Engineer: The target is a phage tail assembly chaperone-like domain-containing protein, possibly just one domain of it, paired with a 64-residue minibinder.

Target: MARPTQDDFAVFTTRPKISTRDNDESSPTFGQRVVRDFTDAEWDDAKASAQYEIDNWDEAQLGRIRGERDYLLQQSDWAINNDSPLSSADQASVTTWRQELRDLPTSEADVADIVIPACPVSGVVDR

Starting design: DVIRYGDITIYREGNRIVIDVGNYRITIEFYANYVGIVVYDKDGKILEHVAMLREEFEELVRRR

The two are predicted to dock like this:
């Protein structure tokens, strides 16, 4: 998954318009949907939100990678249990794959370059 | 993952949903208080950039 940059967000180059329902009972457009440009403050807030996402992406991505690893390990525990219905060859493949998950280089590699390996045996995990 | 149906392709790219339809690209971009919808032509020019309140978008998505 690629690291986001400002180029991934239109807000950094183009002022949005906003569509809202007019809820002011004294307004001539009460109850109608109205469209206007973002104010400078609204635009600054949107840019700050997008920039915060960019600035915190590596930590968030690392959390997603660790969460997915932990989920896949948990979901595949049955496959290597003593009473697993898998063949010995399939159990060995799953065991190797589970070690690849444990060995993911989360502290050594650029987070954007970490790839979670797919399970080599069909039906062991739901993804 | 990528969803493909005819000439429509839908996928997530970072913090946005991308819909490619013919020569157009539509993106849905999420901010703290807003959801932005952007329409691009084939050359990447922004044709439309409209937002709605995030609460309104979330109500639409959660309808059952």
């Amino acid at each position: 998954m690629a690291r986001p940059t400002q180029d991934d967000f239109a807000v950094f180059t183009t002022r949005p318009k906003i569509s809202t329902r007019d809820n002011d009972e004294s307004s001539p457009t009460f109850g109608q949907r109205v469209v206007r440009d973002f104010t400078d403050a609204e635009w600054d807030d949107a840019k700050a939100s997008a920039q915060y996402e960019i600035d915190n992406w590596d930590e968030a991505q690392l959390g997603r990678i660790r969460g997915e690893r932990d989920y896949l390990l948990q979901q595949s525990d049955w496959a290597i249990n003593n009473d697993s219905p898998l063949s010995s060859a399939d159990q060995a493949s799953v065991t190797t794959w589970r070690q690849e998950l444990r060995d993911l280089p989360t502290s050594e590699a650029d987070v954007a370059d970490i790839v979670i390996p797919a399970c080599p045996v069909s039906g062991v995990v739901d993804r | 993952d990528v969803i493909r149906y005819g000439d429509i392709t839908i996928y997530r790219e970072g913090n946005r949903i991308v819909i490619d339809v013919g020569n157009y690209r539509i993106t849905i971009e999420f901010y703290a208080n807003y959801v932005g919808i952007v329409v691009y032509d084939k050359d990447g020019k922004i044709l439309e950039h409209v937002a709605m309140l995030r609460e309104e978008f979330e109500e639409l998505v959660r309808r059952r």

How does the binder sit?

Analyst: All structures and outcomes here are computed, with no experimental support. The binder's sixth strand pairs with a target strand, His49 and Ala51 bonding to the backbone of target Lys17, and Ala51 also to Ser19. Binder His49 rests on target Ala10, Val11, Thr14 and Pro16, while binder Tyr31 lies against Val11 and a target helix. Binder Glu56 forms a salt bridge with target Arg33.

Engineer: What does N15S do, in a binder loop?

Analyst: Predicted binding is essentially unchanged. Asn15 leans on target Glu53, and the smaller serine hydrogen-bonds to it instead, apparently an even trade. The starting design remains the current lead.

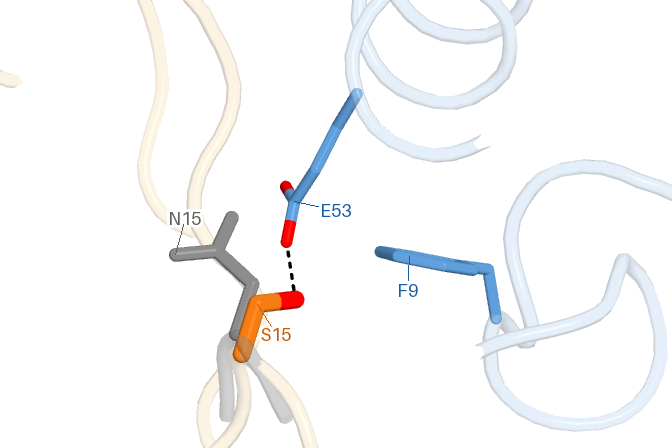
N15S near target Phe9 and Glu53, with the old side chain gray, the new one orange and target residues blue. Throughout, dashed lines are the polar contacts of just the one model drawn; the text follows the consensus of the predictions, so the two can differ.

Engineer: And H49L, on the sixth strand?

Analyst: The modelled interface improves, and this mutant becomes the current lead. Leucine gives up histidine's hydrogen bond to the backbone of target Thr14 but keeps the strand pairing and the packing on Ala10, Thr14 and Pro16. A hydrophobic side chain probably suits this largely nonpolar patch. Binder Glu48 also gains a salt bridge to target Lys17.

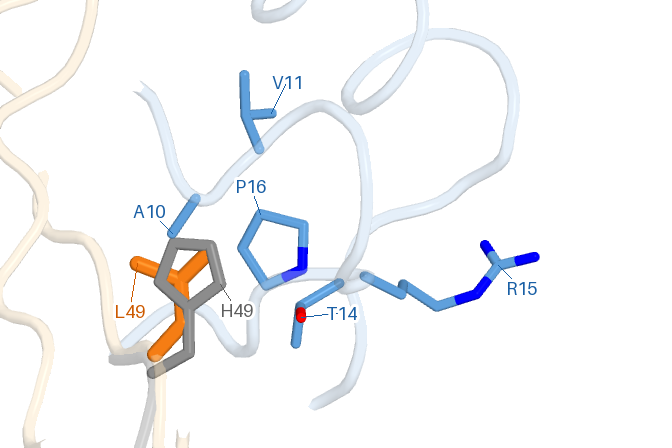
H49L with target Ala10, Val11, Thr14 and Pro16.

Engineer: What about E56D, in the binder's helix?

Analyst: It is expected to reduce affinity. The salt bridge to target Arg33 disappears. Aspartate has the same charge but is one carbon shorter, so it probably cannot reach.

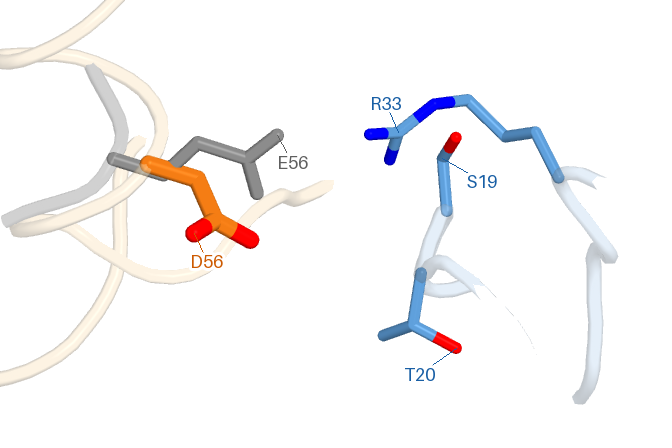
E56D with target Ser19, Thr20 and Arg33.

Engineer: How does Y34H fare, on the fifth strand?

Analyst: It is superior by the score and joins H49L in the current lead. Both rings pack on target Ile18 and Phe38, so the local contacts don't explain the gain. Farther off, binder Arg16 settles against target Asp8, and binder Asn15 leaves target Glu53 to bond with the backbone of Ala2.

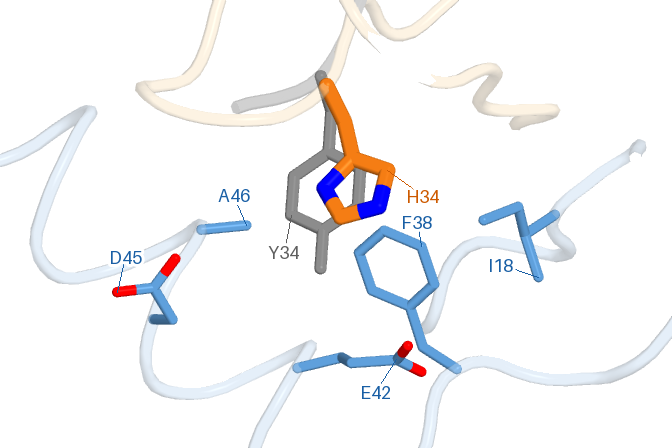
Y34H with target Ile18, Phe38 and Glu42.

Engineer: What happens with E29F+V50N, on the fourth and sixth strands?

Analyst: The modelled interface deteriorates sharply. Binder Glu29 packs on target Phe9 and Ala10 and hydrogen-bonds to the backbone of Ala10 and Val11. Phenylalanine cannot make those bonds and finds no stable contact. Binder position 50 only grazes the target either way, which points to E29F, though the edits aren't separated.

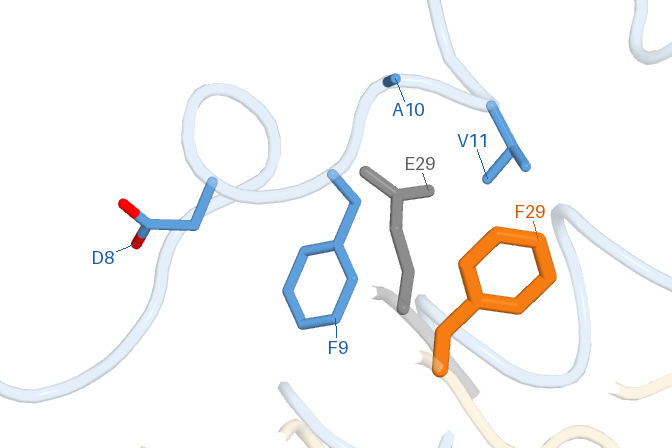
E29F with target Asp8, Phe9, Ala10 and Val11.

Engineer: And A51N, on the sixth strand?

Analyst: That is predicted to be severely damaging, leaving no reliable binding pose. Ala51 pairs with target Lys17 and Ser19 while its methyl group meets Phe38. A larger, polar amide is probably hard to accommodate beside that ring.

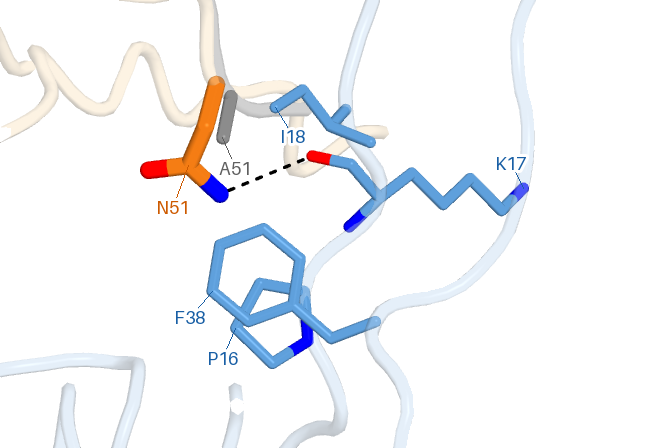
A51N with target Pro16, Lys17, Ile18 and Phe38.

Engineer: What comes of F30Y, on the fourth strand?

Analyst: It is predicted to be tolerated, without displacing the current lead. Phenylalanine only brushes target Glu53, and tyrosine target Ser49, so the added hydroxyl seems to have little to act on.

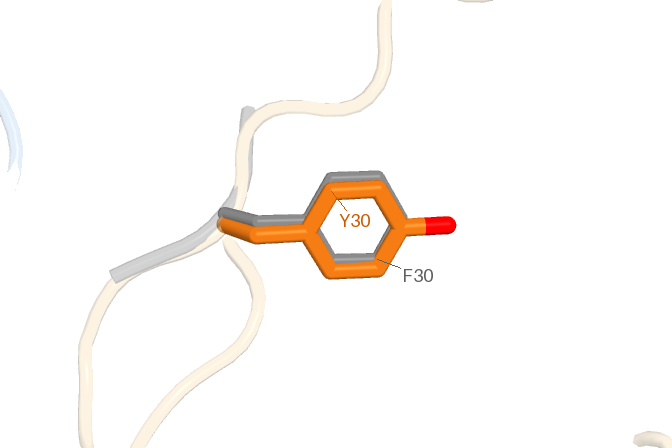
F30Y, with no target residue close enough to be drawn.

Engineer: What about reversing a charge with E29R?

Analyst: Predicted binding is greatly reduced. Arginine still touches target Phe9 and bonds to the backbone of Asp8, but the bonds to Ala10 and Val11 vanish and the binder shifts. Glutamate can accept hydrogen bonds from backbone NH groups, whereas arginine's side chain is a donor, which may explain the difference.

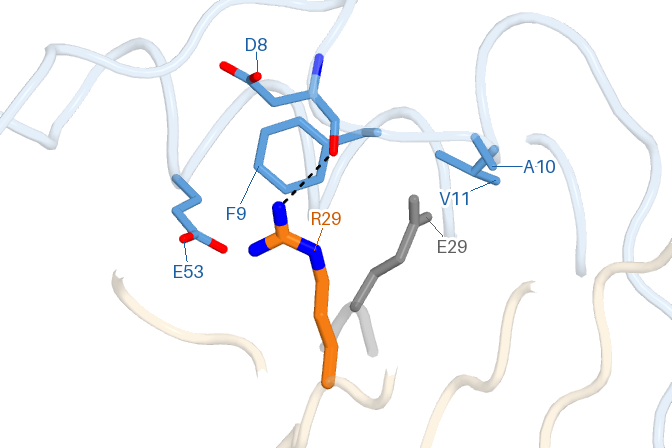
E29R with target Asp8, Phe9, Ala10 and Val11.

Engineer: And Y31M+Y40L, in a loop and the fifth strand?

Analyst: This mutant is inferior by the score. Binder Tyr31 packs on target Val11 and Ala46, which methionine only skims, and binder Ala32 loses its backbone bond to target Ser49. Leucine at binder position 40 also drops a faint contact with target Ala10. The broad ring at 31 may be the greater loss, but either edit could contribute.

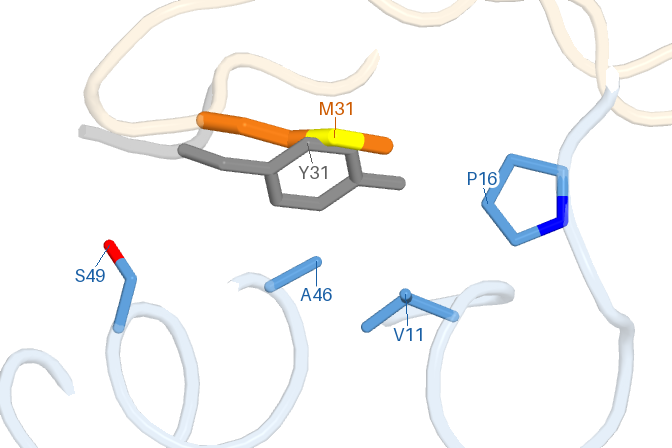
Y31M with target Val11, Pro16, Ala46 and Ser49.

Engineer: How about L49Q+A51M, both on the sixth strand?

Analyst: The modelled interface deteriorates, although the strand pairing survives. Glutamine keeps most of leucine's contacts but loses target Val11, while methionine adds target Pro16 and Ile18. Binder Glu29 also loses its backbone bond to Val11. Polarity at 49 or bulk at 51 could be responsible.

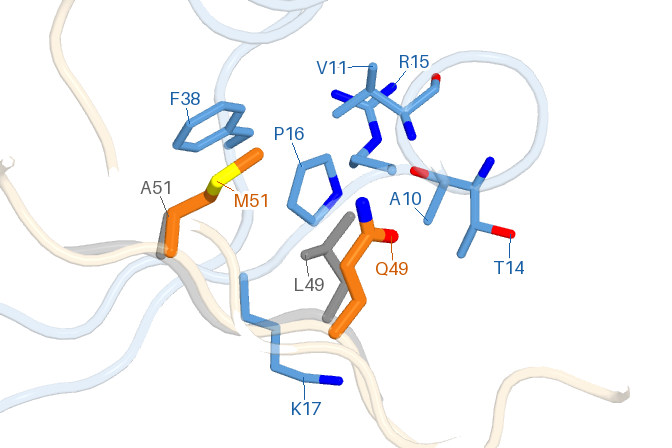
L49Q+A51M with target Ala10, Val11, Thr14, Pro16, Lys17 and Phe38.

Engineer: What does L49A do?

Analyst: It is expected to reduce affinity steeply. Alanine keeps the backbone pairing with target Lys17 but loses the packing on Ala10, Val11, Thr14 and Pro16. Being nonpolar is apparently not enough without the size to cover this patch.

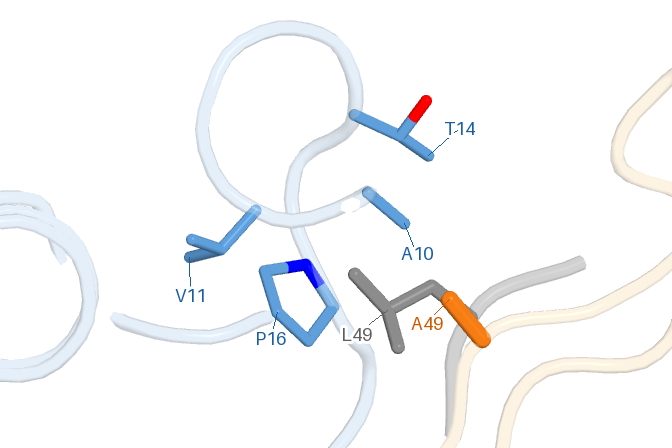
L49A with target Ala10, Val11, Thr14 and Pro16.

Engineer: And the combination E29V+Y31M?

Analyst: It is far inferior by the score. Neither new side chain holds a contact, so the grip on target Phe9, Ala10, Val11 and Ala46 weakens, and the binder moves. Valine cannot replace glutamate's hydrogen bonds, though its share of the loss isn't isolated.

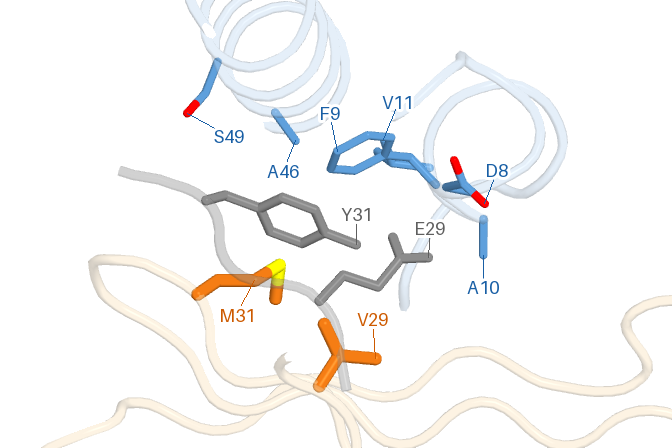
E29V+Y31M with target Phe9, Ala10, Val11, Ala46 and Ser49.

Engineer: What about L49E?

Analyst: Predicted binding is drastically reduced, and no dependable pose emerges. Glutamate would put a charge where leucine covers target Ala10, Val11, Thr14 and Pro16. Stripping water from that charge is probably too costly.

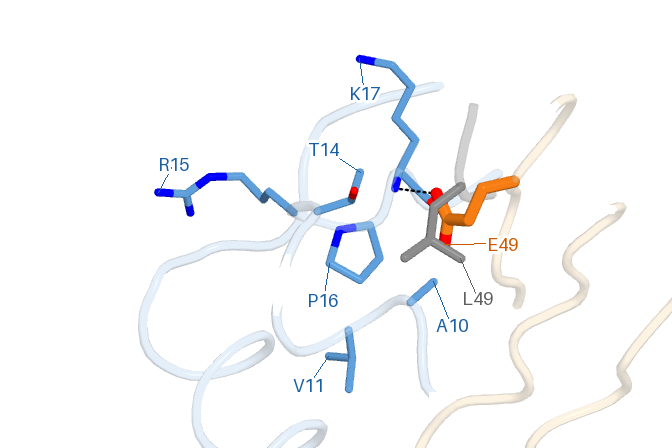
L49E with target Ala10, Val11, Thr14, Pro16 and Lys17.

Engineer: How does I46K+E56L fare, in a loop and the helix?

Analyst: The pair is predicted to be highly damaging. Lysine trades binder Ile46's packing on target Ala10 and Thr14 for a hydrogen bond to Thr13. Uncharged leucine cannot form the salt bridge to target Arg33, and binder Glu48 loses its own to target Lys17. Both edits plausibly contribute.

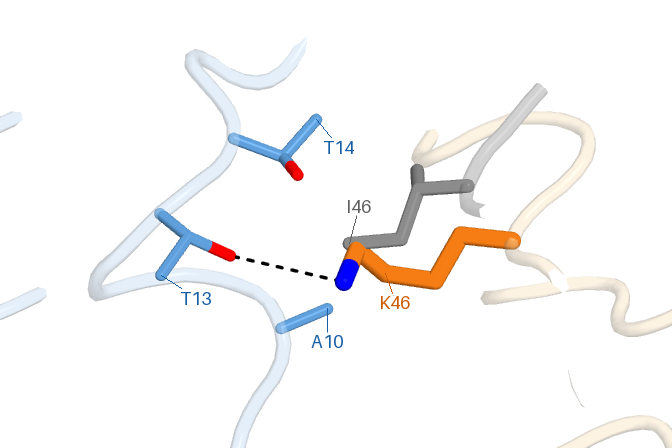
I46K with target Ala10, Thr13 and Thr14.

Engineer: And G14K+A51I, in a loop and the sixth strand?

Analyst: The modelled interface deteriorates badly, with no trustworthy pose left. Branched isoleucine may crowd target Phe38 where alanine fits. Binder Gly14 hardly meets target Met1, but replacing a glycine could strain its loop, so the cause is uncertain.

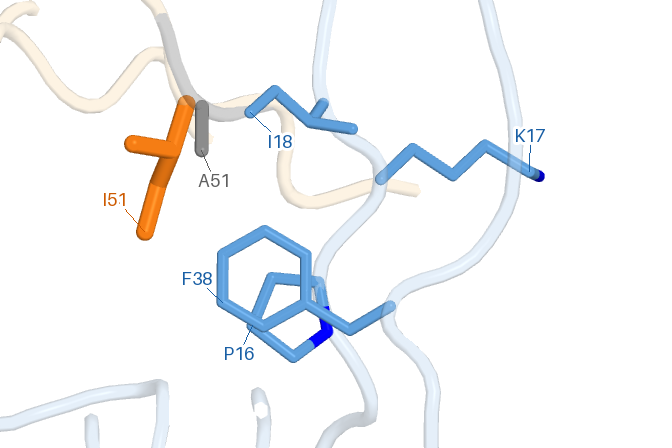
A51I with target Pro16, Lys17, Ile18 and Phe38.

Engineer: What does I46P do to its loop?

Analyst: It is expected to reduce affinity. Proline keeps target Ala10 but loses Thr14, and binder Leu49 loses Thr14 too. Isoleucine and leucine seem to cover that surface together, which a compact, rigid proline may disrupt.

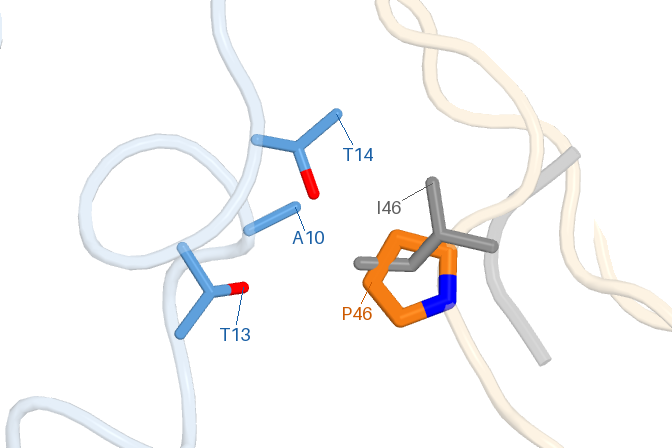
I46P with target Ala10, Thr13 and Thr14.

Engineer: And N15Y+L53E, in a loop and the sixth strand?

Analyst: This is predicted to be advantageous and becomes the current lead. Binder Asn15 touches target Pro4 and bonds to the backbone of Ala2. Tyrosine instead spreads across target Met1, Pro4, Asp8, Phe9, Glu53 and Trp57, and hydrogen-bonds to that glutamate. The binder's own position 53 goes from no lasting contact to grazing target Thr20. The ring is the likelier source of the gain, though neither edit appears alone.

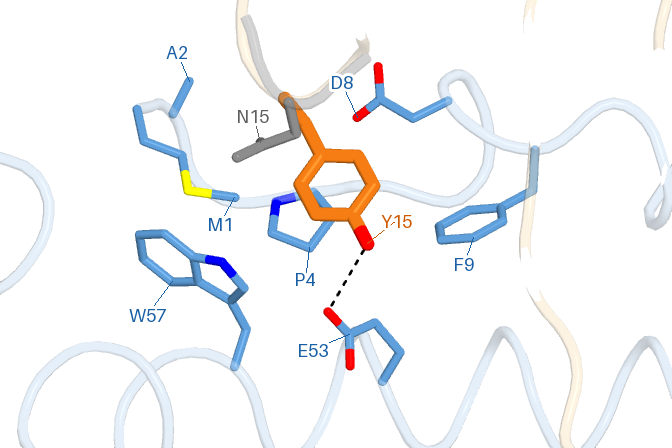
N15Y with target Met1, Pro4, Asp8, Phe9, Glu53 and Trp57.

Engineer: Which design is best overall?

Analyst: The one carrying N15Y+Y34H+H49L+L53E. It is far superior to the start by the score, and its interface is predicted with confidence.

Final design: DVIRYGDITIYREGYRIVIDVGNYRITIEFYANHVGIVVYDKDGKILELVAMEREEFEELVRRR

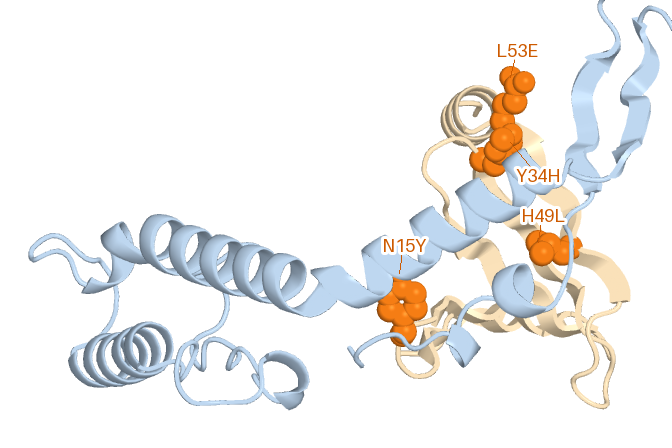
The final complex, with the target pale blue, the binder pale orange and side chains that differ from the start as orange spheres.

Engineer: So what does this target want from a binder?

Analyst: The predictions favor a strand paired with target Lys17 and Ser19, carrying leucine at binder position 49 to cover the nonpolar patch and a small alanine at 51 beside target Phe38. They favor binder Glu29 against the backbone of target Ala10 and Val11, Ile46 on target Thr14, and Glu56 reaching target Arg33. Histidine is preferred to tyrosine at binder position 34. Tyrosines at 15 and 31 also look useful, though that evidence comes from paired edits. The changes to avoid are a tiny or negatively charged side chain at 49, proline at 46, a shorter acid at 56, loss of the glutamate at 29 and, probably, added bulk at 51.